The surface this binder covered on its target, a phage tail terminator family protein from Phascolarctobacterium, had two parts. One was a strand near the target's C-terminus, whose backbone was open to pairing and whose side chains included several hydrophobic ones. The other was a neighbouring patch of strands and loops with a mix of nonpolar and charged groups.

The target's sequence: MLSVIDIIRALSLLIEEKFPDFPVVDRDLTEGFPRPCYFIDVEGLVTENLTNRLIKETADIEISFFAEDIYEGFLRLLEVNSELVAALTEPLPITDMNGETVAHVVFNDVRTEIIKADKSLTFSMTTELIQGVPDGDTHPLIDTVEFEVGVNK

The starting design, a 78-residue minibinder: EVYVKMKFLFDPESGYDPSELTFEFKGSAPELKQYKVKAEQIFDVIKSNFDFKNKEEAEKKFEEFIEKIEKLEKELKQ

Modelled complex:
Amino acid sequence: MLSVIDIIRALSLLIEEKFPDFPVVDRDLTEGFPRPCYFIDVEGLVTENLTNRLIKETADIEISFFAEDIYEGFLRLLEVNSELVAALTEPLPITDMNGETVAHVVFNDVRTEIIKADKSLTFSMTTELIQGVPDGDTHPLIDTVEFEVGVNK
Amino acid sequence: EVYVKMKFLFDPESGYDPSELTFEFKGSAPELKQYKVKAEQIFDVIKSNFDFKNKEEAEKKFEEFIEKIEKLEKELKQ
């Protein structure tokens, strides 16, 4: 069963591979963040039962990068912004303890903000996990399915 | 704005609550690839947790649905 922690781990692996110049930090620092660094935060997590056998977890995720407090740090954030936005348009693989892909996660509405004076870059996004819950011996019966794809105005 | 919608209707004689499940994704044309992946994952989760009155028909409808997503994706890239 997947969790938000698995998504955070997958995001960390992606960032570690693409941007090794930004080490991860602990969100609970009592002082200013070291630079360069990044951290991932879950801004909201909502869990709802769709049925007695399915849950939907909706997570609001924020990734923050802090570059060196120099002009070159700002330029680096422009590169990170372009590269990570492009990477997040692809489904993100979730791996198990053995490194095997067991699922993909897709992010909605990736938004970014760079604050030049702060030398900071923030990614904000939402994702949903729909998962089965163990409940019993019998499966409820689906009568029909209706699938649709198109264009709205 | 493109959309992808999946609806699963439970047998009304089962008394299952809810009587249906609906999943819908809306966005721009480049996001269709992501929505296809979501749809595939949802269908897999549904198959693992529910039985179908006619599984082969449901799978055929799903294959046709995926083909429509792929066709729309190609049309909108042009």

All structures and binding outcomes here were computed from models of the interface, and none was measured.

The binder's first strand paired with the target between Leu141 and Asn152. Its second helix covered the target's Val145, Phe147 and Val149, while its first helix reached across to the target's Val106 and Ile130. Each trial made two swaps in the parent, meaning the best design so far.

The first trial changed Tyr16 to Phe and Phe43 to Met, and scoring suggested essentially unchanged binding. Without its hydroxyl, the binder's loop residue 16 lost a hydrogen bond to the target's Asn52, but the ring still lay against Thr51 and Pro140 and now met Arg53. In the first helix, Met43 only grazed the target's Phe147, where the old ring had packed. The binder's Phe10 also lost touch with the target's Pro140. These contacts seemed dispensable, and the parent stayed.

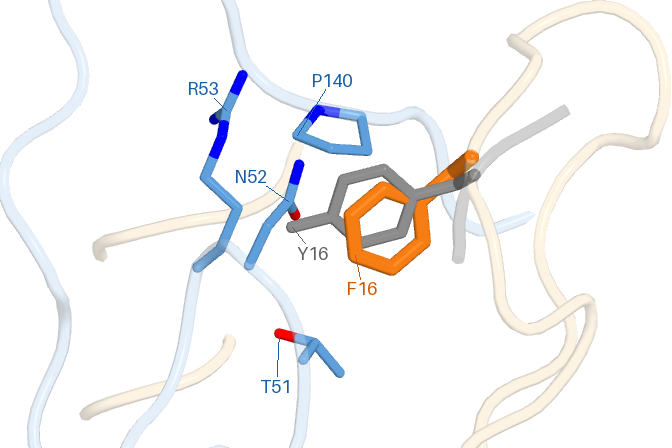
Tyr16 to Phe, with the old side chain gray, the new one orange and the target's Thr51, Asn52, Arg53 and Pro140 blue. Dashes in these pictures mark polar contacts in a single prediction; the text follows the consensus of the predictions, so the two can differ.

Following Asp11 to Gln and Lys33 to Glu, the binder was predicted to bind about as strongly as before. Glutamine removed a negative charge from the loop near the target's Asp143 and kept the backbone hydrogen bond to Leu141. In the first helix, Glu33 gave up lysine's salt bridge to the target's Glu90, and the binder's Gln34 lost a hydrogen bond to the backbone of the target's Thr89. Relief and loss may have cancelled, or neither mattered much. Neither swap was kept.

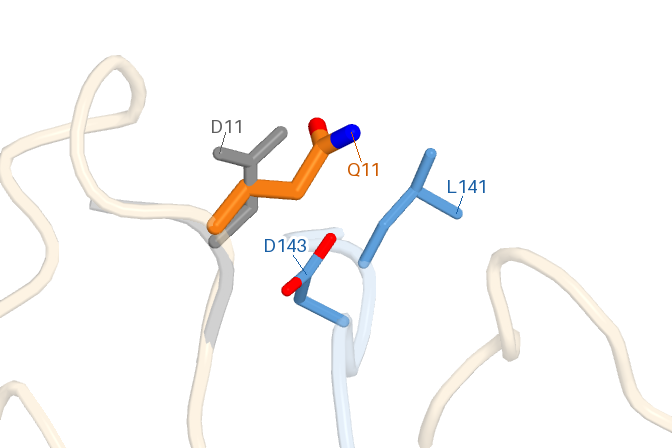
Asp11 to Gln, beside the target's Leu141 and Asp143.

Leu9 to Gln with Phe23 to His rendered the binder neither more nor less potent in the prediction. On the first strand, Gln9 no longer packed against the target's Thr144 and Glu146, but its backbone still bonded to Asp143 and Thr144. On the second, the smaller, more polar His23 just brushed the target's Leu50 and Ile130, which phenylalanine had covered. Strand pairing may have mattered more than either side chain. The parent was retained.

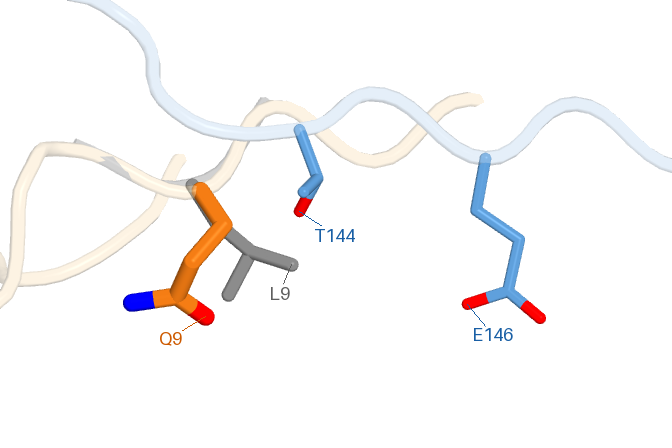
Leu9 to Gln, next to the target's Thr144 and Glu146.

Predicted affinity after Pro18 to Phe and Phe52 to Trp turned out far lower. Both binder residues sat in loops, Pro18 against the target's Thr51 and Phe52 against Ile142 and Val145. The variant could not be placed reliably on the target, so there were no new contacts to read. Tryptophan may have been too bulky, or the loop may have needed proline's stiffness. Both swaps were dropped.

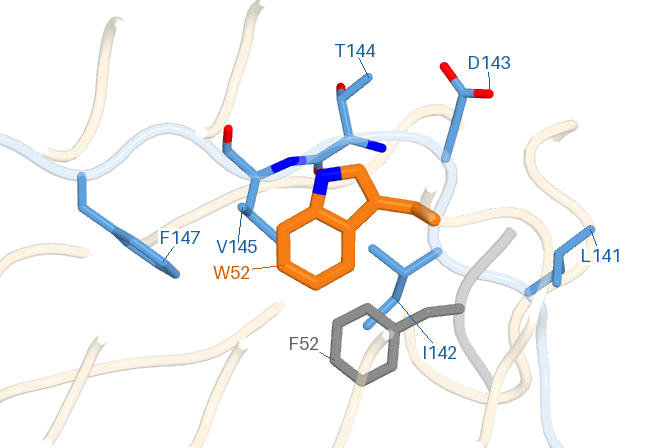
Phe52 to Trp, superimposed on the parent's pose, with the target's Leu141 to Val145 and Phe147.

The variant with Asp51 to Gln and Lys53 to Phe was expected to bind about as well as the parent. In the loop between the helices, Gln51 stayed against the target's His139 and added a backbone hydrogen bond to Pro140. Phe53 forfeited the salt bridge to the target's Asp143 but still leaned on Leu141. Both kept their backbone bonds to the target's Ile142, suggesting that the loop's path counted for more than its charges. The parent carried on.

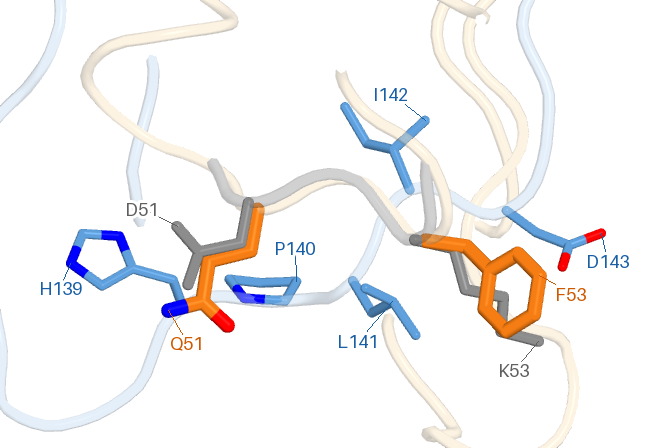
Asp51 to Gln and Lys53 to Phe, along the target's His139 to Asp143.

Scoring Tyr3 to Phe with Gln34 to Phe suggested little change in binding. On the first strand, Phe3 lost the hydrogen bond to the target's Glu148 yet still lay along Glu148 to Asn152. In the first helix, Phe34 traded a hydrogen bond to the backbone of the target's Thr89 for packing on Pro91, while staying against Thr89 and Val106. Nonpolar contact apparently sufficed at both sites, but neither swap was adopted.

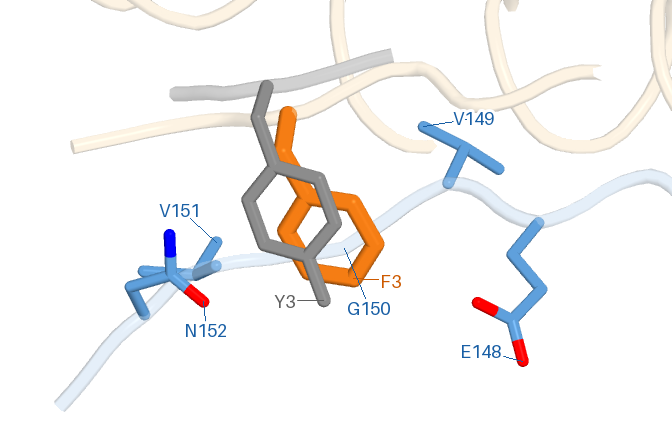
Tyr3 to Phe, against the target's Glu148 to Asn152.

With Phe10 to Ile and Ala58 to Asn, modelled binding was about as strong as before. At the end of the first strand, the shorter Ile10 made only glancing contact where the ring had rested on the target's Pro140 and Ile142. In the second helix, Asn58 met the target's Val145 as alanine had. The binder's Phe23 lost the target's Leu50, and its Lys61 lost both the packing on Phe147 and a bond to the Val145 backbone. The contacts did not explain why so much loss cost so little. The parent remained.

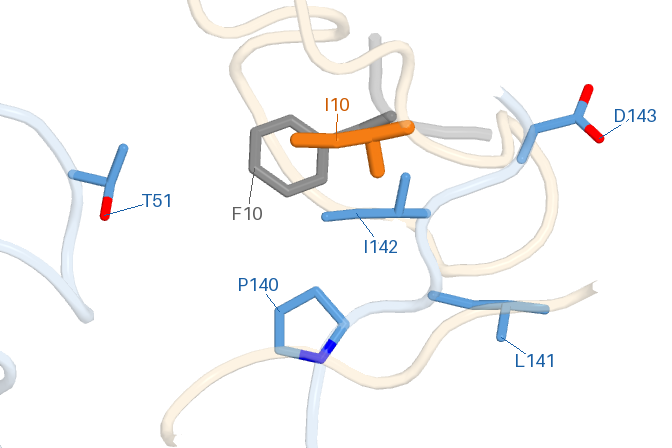
Phe10 to Ile, near the target's Thr51 and Pro140 to Asp143.

Asp17 to Asn with Leu32 to Tyr made the binder far less potent in the prediction. The binder's Asp17, in a loop, had no stable contact with the target, and Leu32, in the first helix, only skimmed the target's Val149. No trustworthy bound arrangement emerged, and the old contacts offered little explanation. Perhaps the larger tyrosine disturbed the binder's own packing. The pair was discarded.

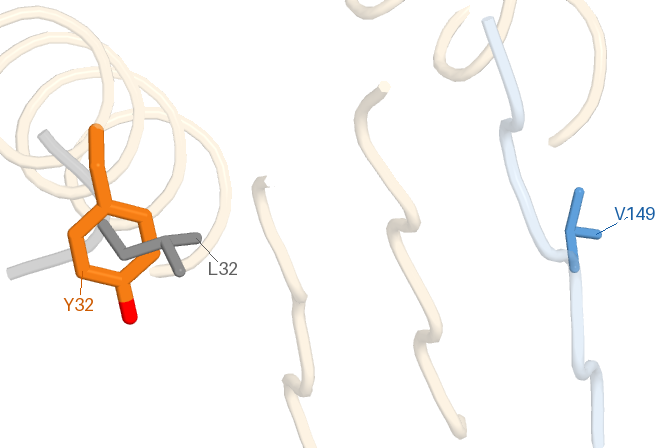
Leu32 to Tyr, near the target's Val149.

Computed affinity following Phe23 to Leu and Lys33 to Ser came out much lower, with no dependable model of the complex. In the parent, these residues packed on the target's Leu50 and Ile130 and formed the salt bridge to Glu90, respectively. Earlier variants had weakened the first contact and lost the second at little cost. Position 23 may have needed a flat ring, which histidine supplies and leucine lacks, though serine could also have destabilized the helix. Neither swap went forward.

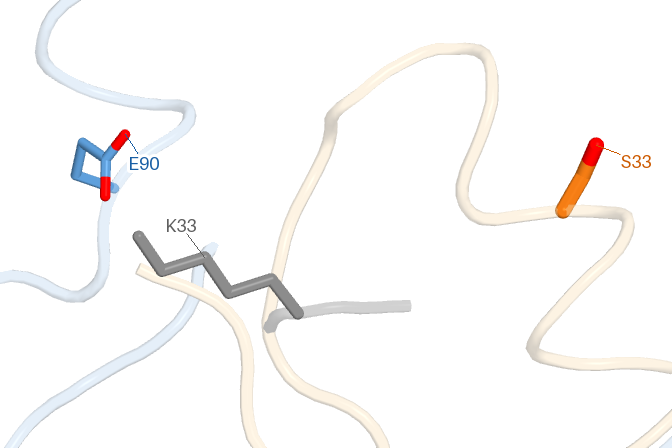
Lys33 to Ser, overlaid on the parent's pose, with the target's Glu90.

The variant carrying Lys33 to Glu and Phe52 to Tyr was predicted to bind far less tightly than the parent, and its position on the target was uncertain. Glu33 had been tolerated before, so suspicion fell on Tyr52. Its hydroxyl would add bulk and polarity beside the target's hydrophobic Ile142 and Val145. Together with the tryptophan result, this hinted at a snug site, although neither replacement was tested alone. The parent stood.

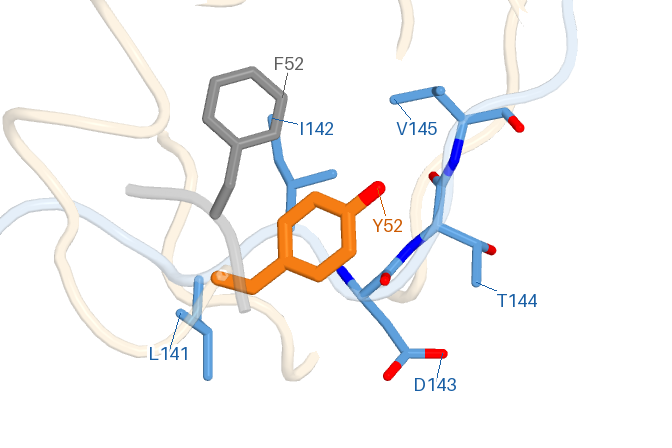
Phe52 to Tyr, laid over the parent's pose, with the target's Leu141 to Val145.

Scoring Glu1 to Gly with Gln34 to Lys suggested better binding. At the binder's N-terminus, Gly1 kept the backbone hydrogen bond to the target's Asn152. Lys34 still packed on the target's Thr89 and Val106, but its hydrogen bond went to the backbone of Phe107 instead of Thr89. Both swaps made the binder more positive, which may have suited this acidic target, though their contributions could not be separated. This design became the parent.

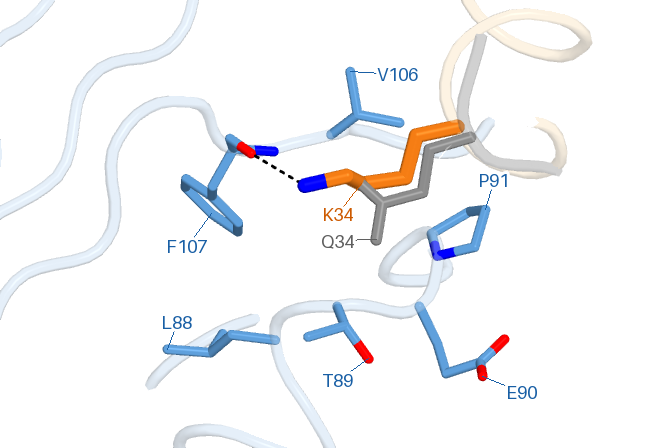
Gln34 to Lys, among the target's Leu88 to Pro91, Val106 and Phe107.

After Val2 to Met and Lys61 to Gln, the binder was expected to bind about as strongly as its new parent. On the first strand, the longer Met2 packed on the target's Val151, which valine had scarcely reached, but the binder's Leu72 lost the target's Gly150 and Val151. One contact seemed simply to replace another. In the second helix, Gln61 reproduced lysine's contacts with the target's Val145 and Phe147 without the charge. The swaps were set aside.

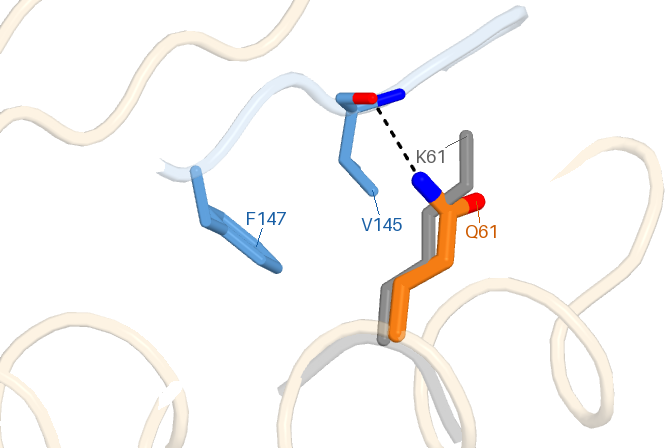
Lys61 to Gln, beside the target's Val145 and Phe147.

Gln41 to Glu with Val45 to Thr left the modelled binder far less potent, without a credible bound position. Both sat in the first helix, where Gln41 had hydrogen-bonded to the backbone of the target's His104 and Val45 had packed on Ile130 and Gln131. Glutamate cannot ordinarily donate a hydrogen bond as an amide does, and threonine puts a hydroxyl in place of a methyl group. Either might have been responsible, and both were rejected.

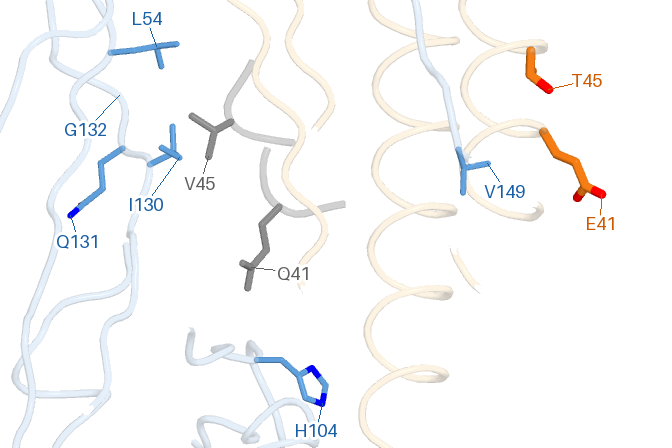
Val45 to Thr and Gln41 to Glu, superimposed on the parent's pose, with target residues including His104, Ile130 and Gln131.

Predicted affinity following Phe65 to Ile and Ile69 to Ala was far lower, and the variant found no convincing placement. These second-helix residues had covered the target's strand, Phe65 over Phe147 and Glu148, and Ile69 over Val149. Shrinking both probably left a gap in the hydrophobic packing. The parent was kept.

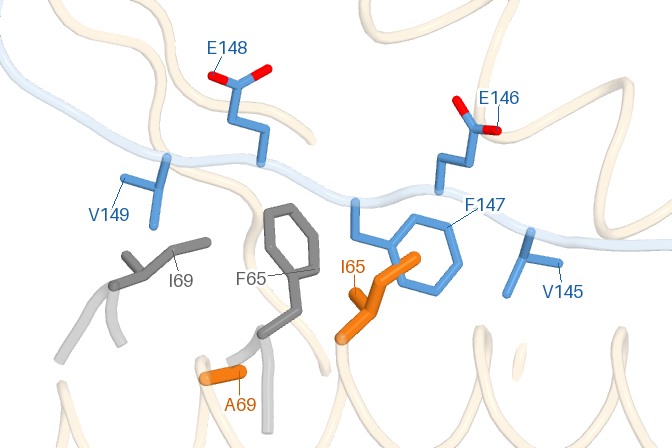
Phe65 to Ile and Ile69 to Ala, overlaid on the parent's pose, with the target's Val145 to Val149.

The Phe50 to Leu and Leu72 to Ile variant was expected to bind less tightly than the parent. Between the helices, Leu50 kept the target's Arg53, Leu54 and Ile142 but exchanged Thr51 for Pro140. In the second helix, Ile72 shifted from the target's Gly150 and Val151 to Val149. The binder's Lys38 gained a hydrogen bond to the backbone of the target's Glu128, but its Tyr3 lost Val151 and its Tyr16 lost hydrogen bonds to Thr51 and Asn52. Loosening at both ends of the interface may have added up. Neither swap was retained.

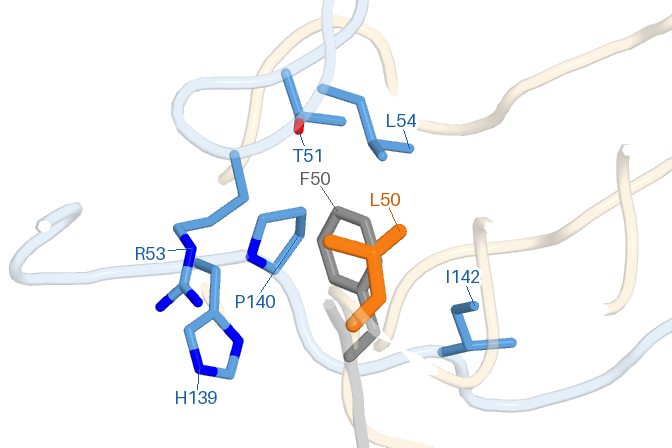
Phe50 to Leu, with the target's Thr51, Arg53, Leu54, His139, Pro140 and Ile142.

Scoring Glu13 to Lys with Gln41 to Asn pointed to better binding. Loop residue 13 made no lasting contact with the target before or after. The shorter Asn41 preserved the hydrogen bond to the backbone of the target's His104. The binder's Tyr16 and Lys34 lost packing on the target's Asn52 and Thr89, respectively, so the contacts did not account for the gain. Added positive charge might have helped at a distance, or the shorter amide might have fitted better. This design became the parent.

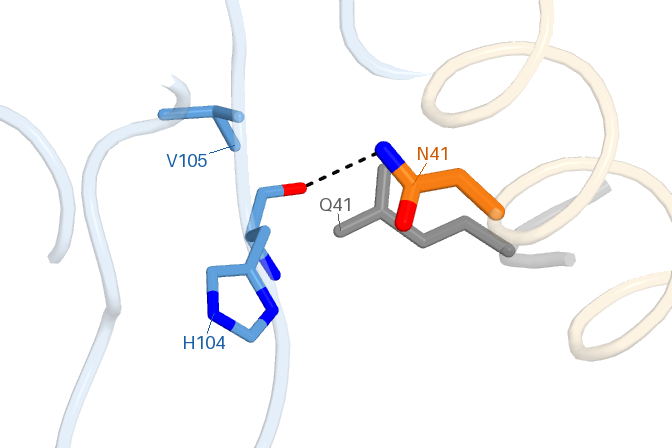
Gln41 to Asn, beside the target's His104 and Val105.

Following Val2 to Tyr and Asn49 to Ser, the binder was predicted to bind far more weakly, and no reliable complex was obtained. The binder's Val2 had only brushed the target's Gly150 and Val151, and Asn49, ending the first helix, had lain loosely near Arg53, Val133 and His139. Such light contacts did not explain the drop. Methionine had fitted at position 2, so a rigid ring may have been harder to accommodate, or serine may have altered the helix's end. Both swaps were dropped.

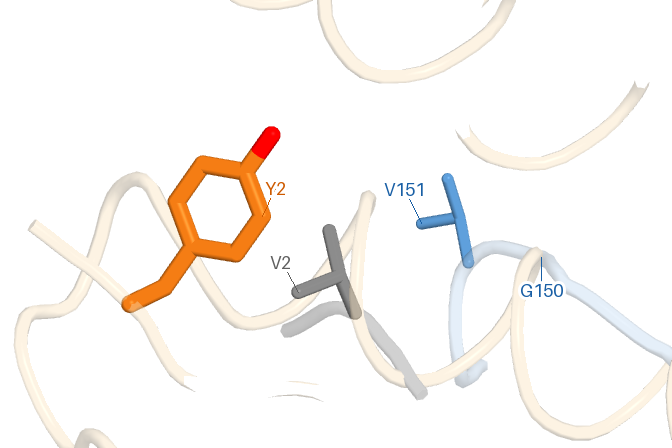
Val2 to Tyr, laid over the parent's pose, with the target's Gly150 and Val151.

The best design overall carried Glu1 to Gly, Glu13 to Lys, Gln34 to Lys and Gln41 to Asn. It was predicted to bind far better than the start, with a confidently modelled interface. In that model, the binder's Lys34 rested on the target's Val106 without the earlier bond to Phe107, and its Lys38 hydrogen-bonded to the target's Asn108.

Its sequence: GVYVKMKFLFDPKSGYDPSELTFEFKGSAPELKKYKVKAENIFDVIKSNFDFKNKEEAEKKFEEFIEKIEKLEKELKQ

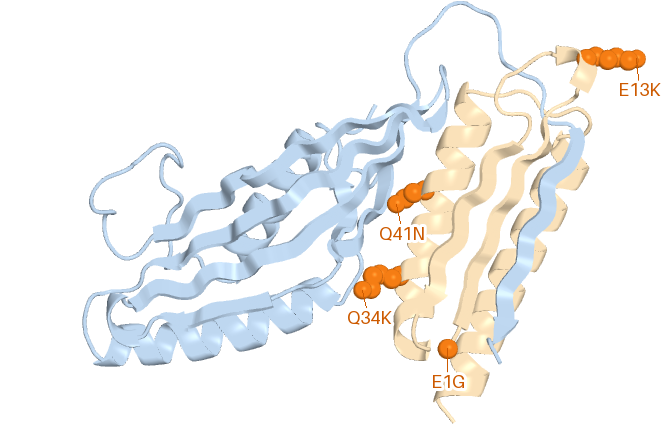
The whole final complex, with the target pale blue, the binder pale orange and the side chains that differ from the start as orange spheres.

For this target, the predictions favor a binder strand paired along the target's Leu141 to Asn152, with hydrophobic side chains covering the target's Ile142, Val145, Phe147 and Val149. On the binder, that meant keeping Phe52, Phe65 and Ile69, along with the untested Phe8 and Phe62, and probably Phe50 and Leu72. On the neighbouring patch, they favor a ring at binder position 23 near the target's Leu50 and Ile130, a neutral amide at 41 for the target's His104 backbone, and a small nonpolar residue at 45.

The predictions also lean toward a more positive binder, with lysines at 13 and 34 and no acid at 1, although individual salt bridges looked expendable. They argue against enlarging Phe52, shrinking the second helix's hydrophobic face, making 41 acidic and 45 polar together, and putting tyrosine at the lightly contacting positions 2 and 32. Because every swap came with a partner, each of these preferences remains an inference.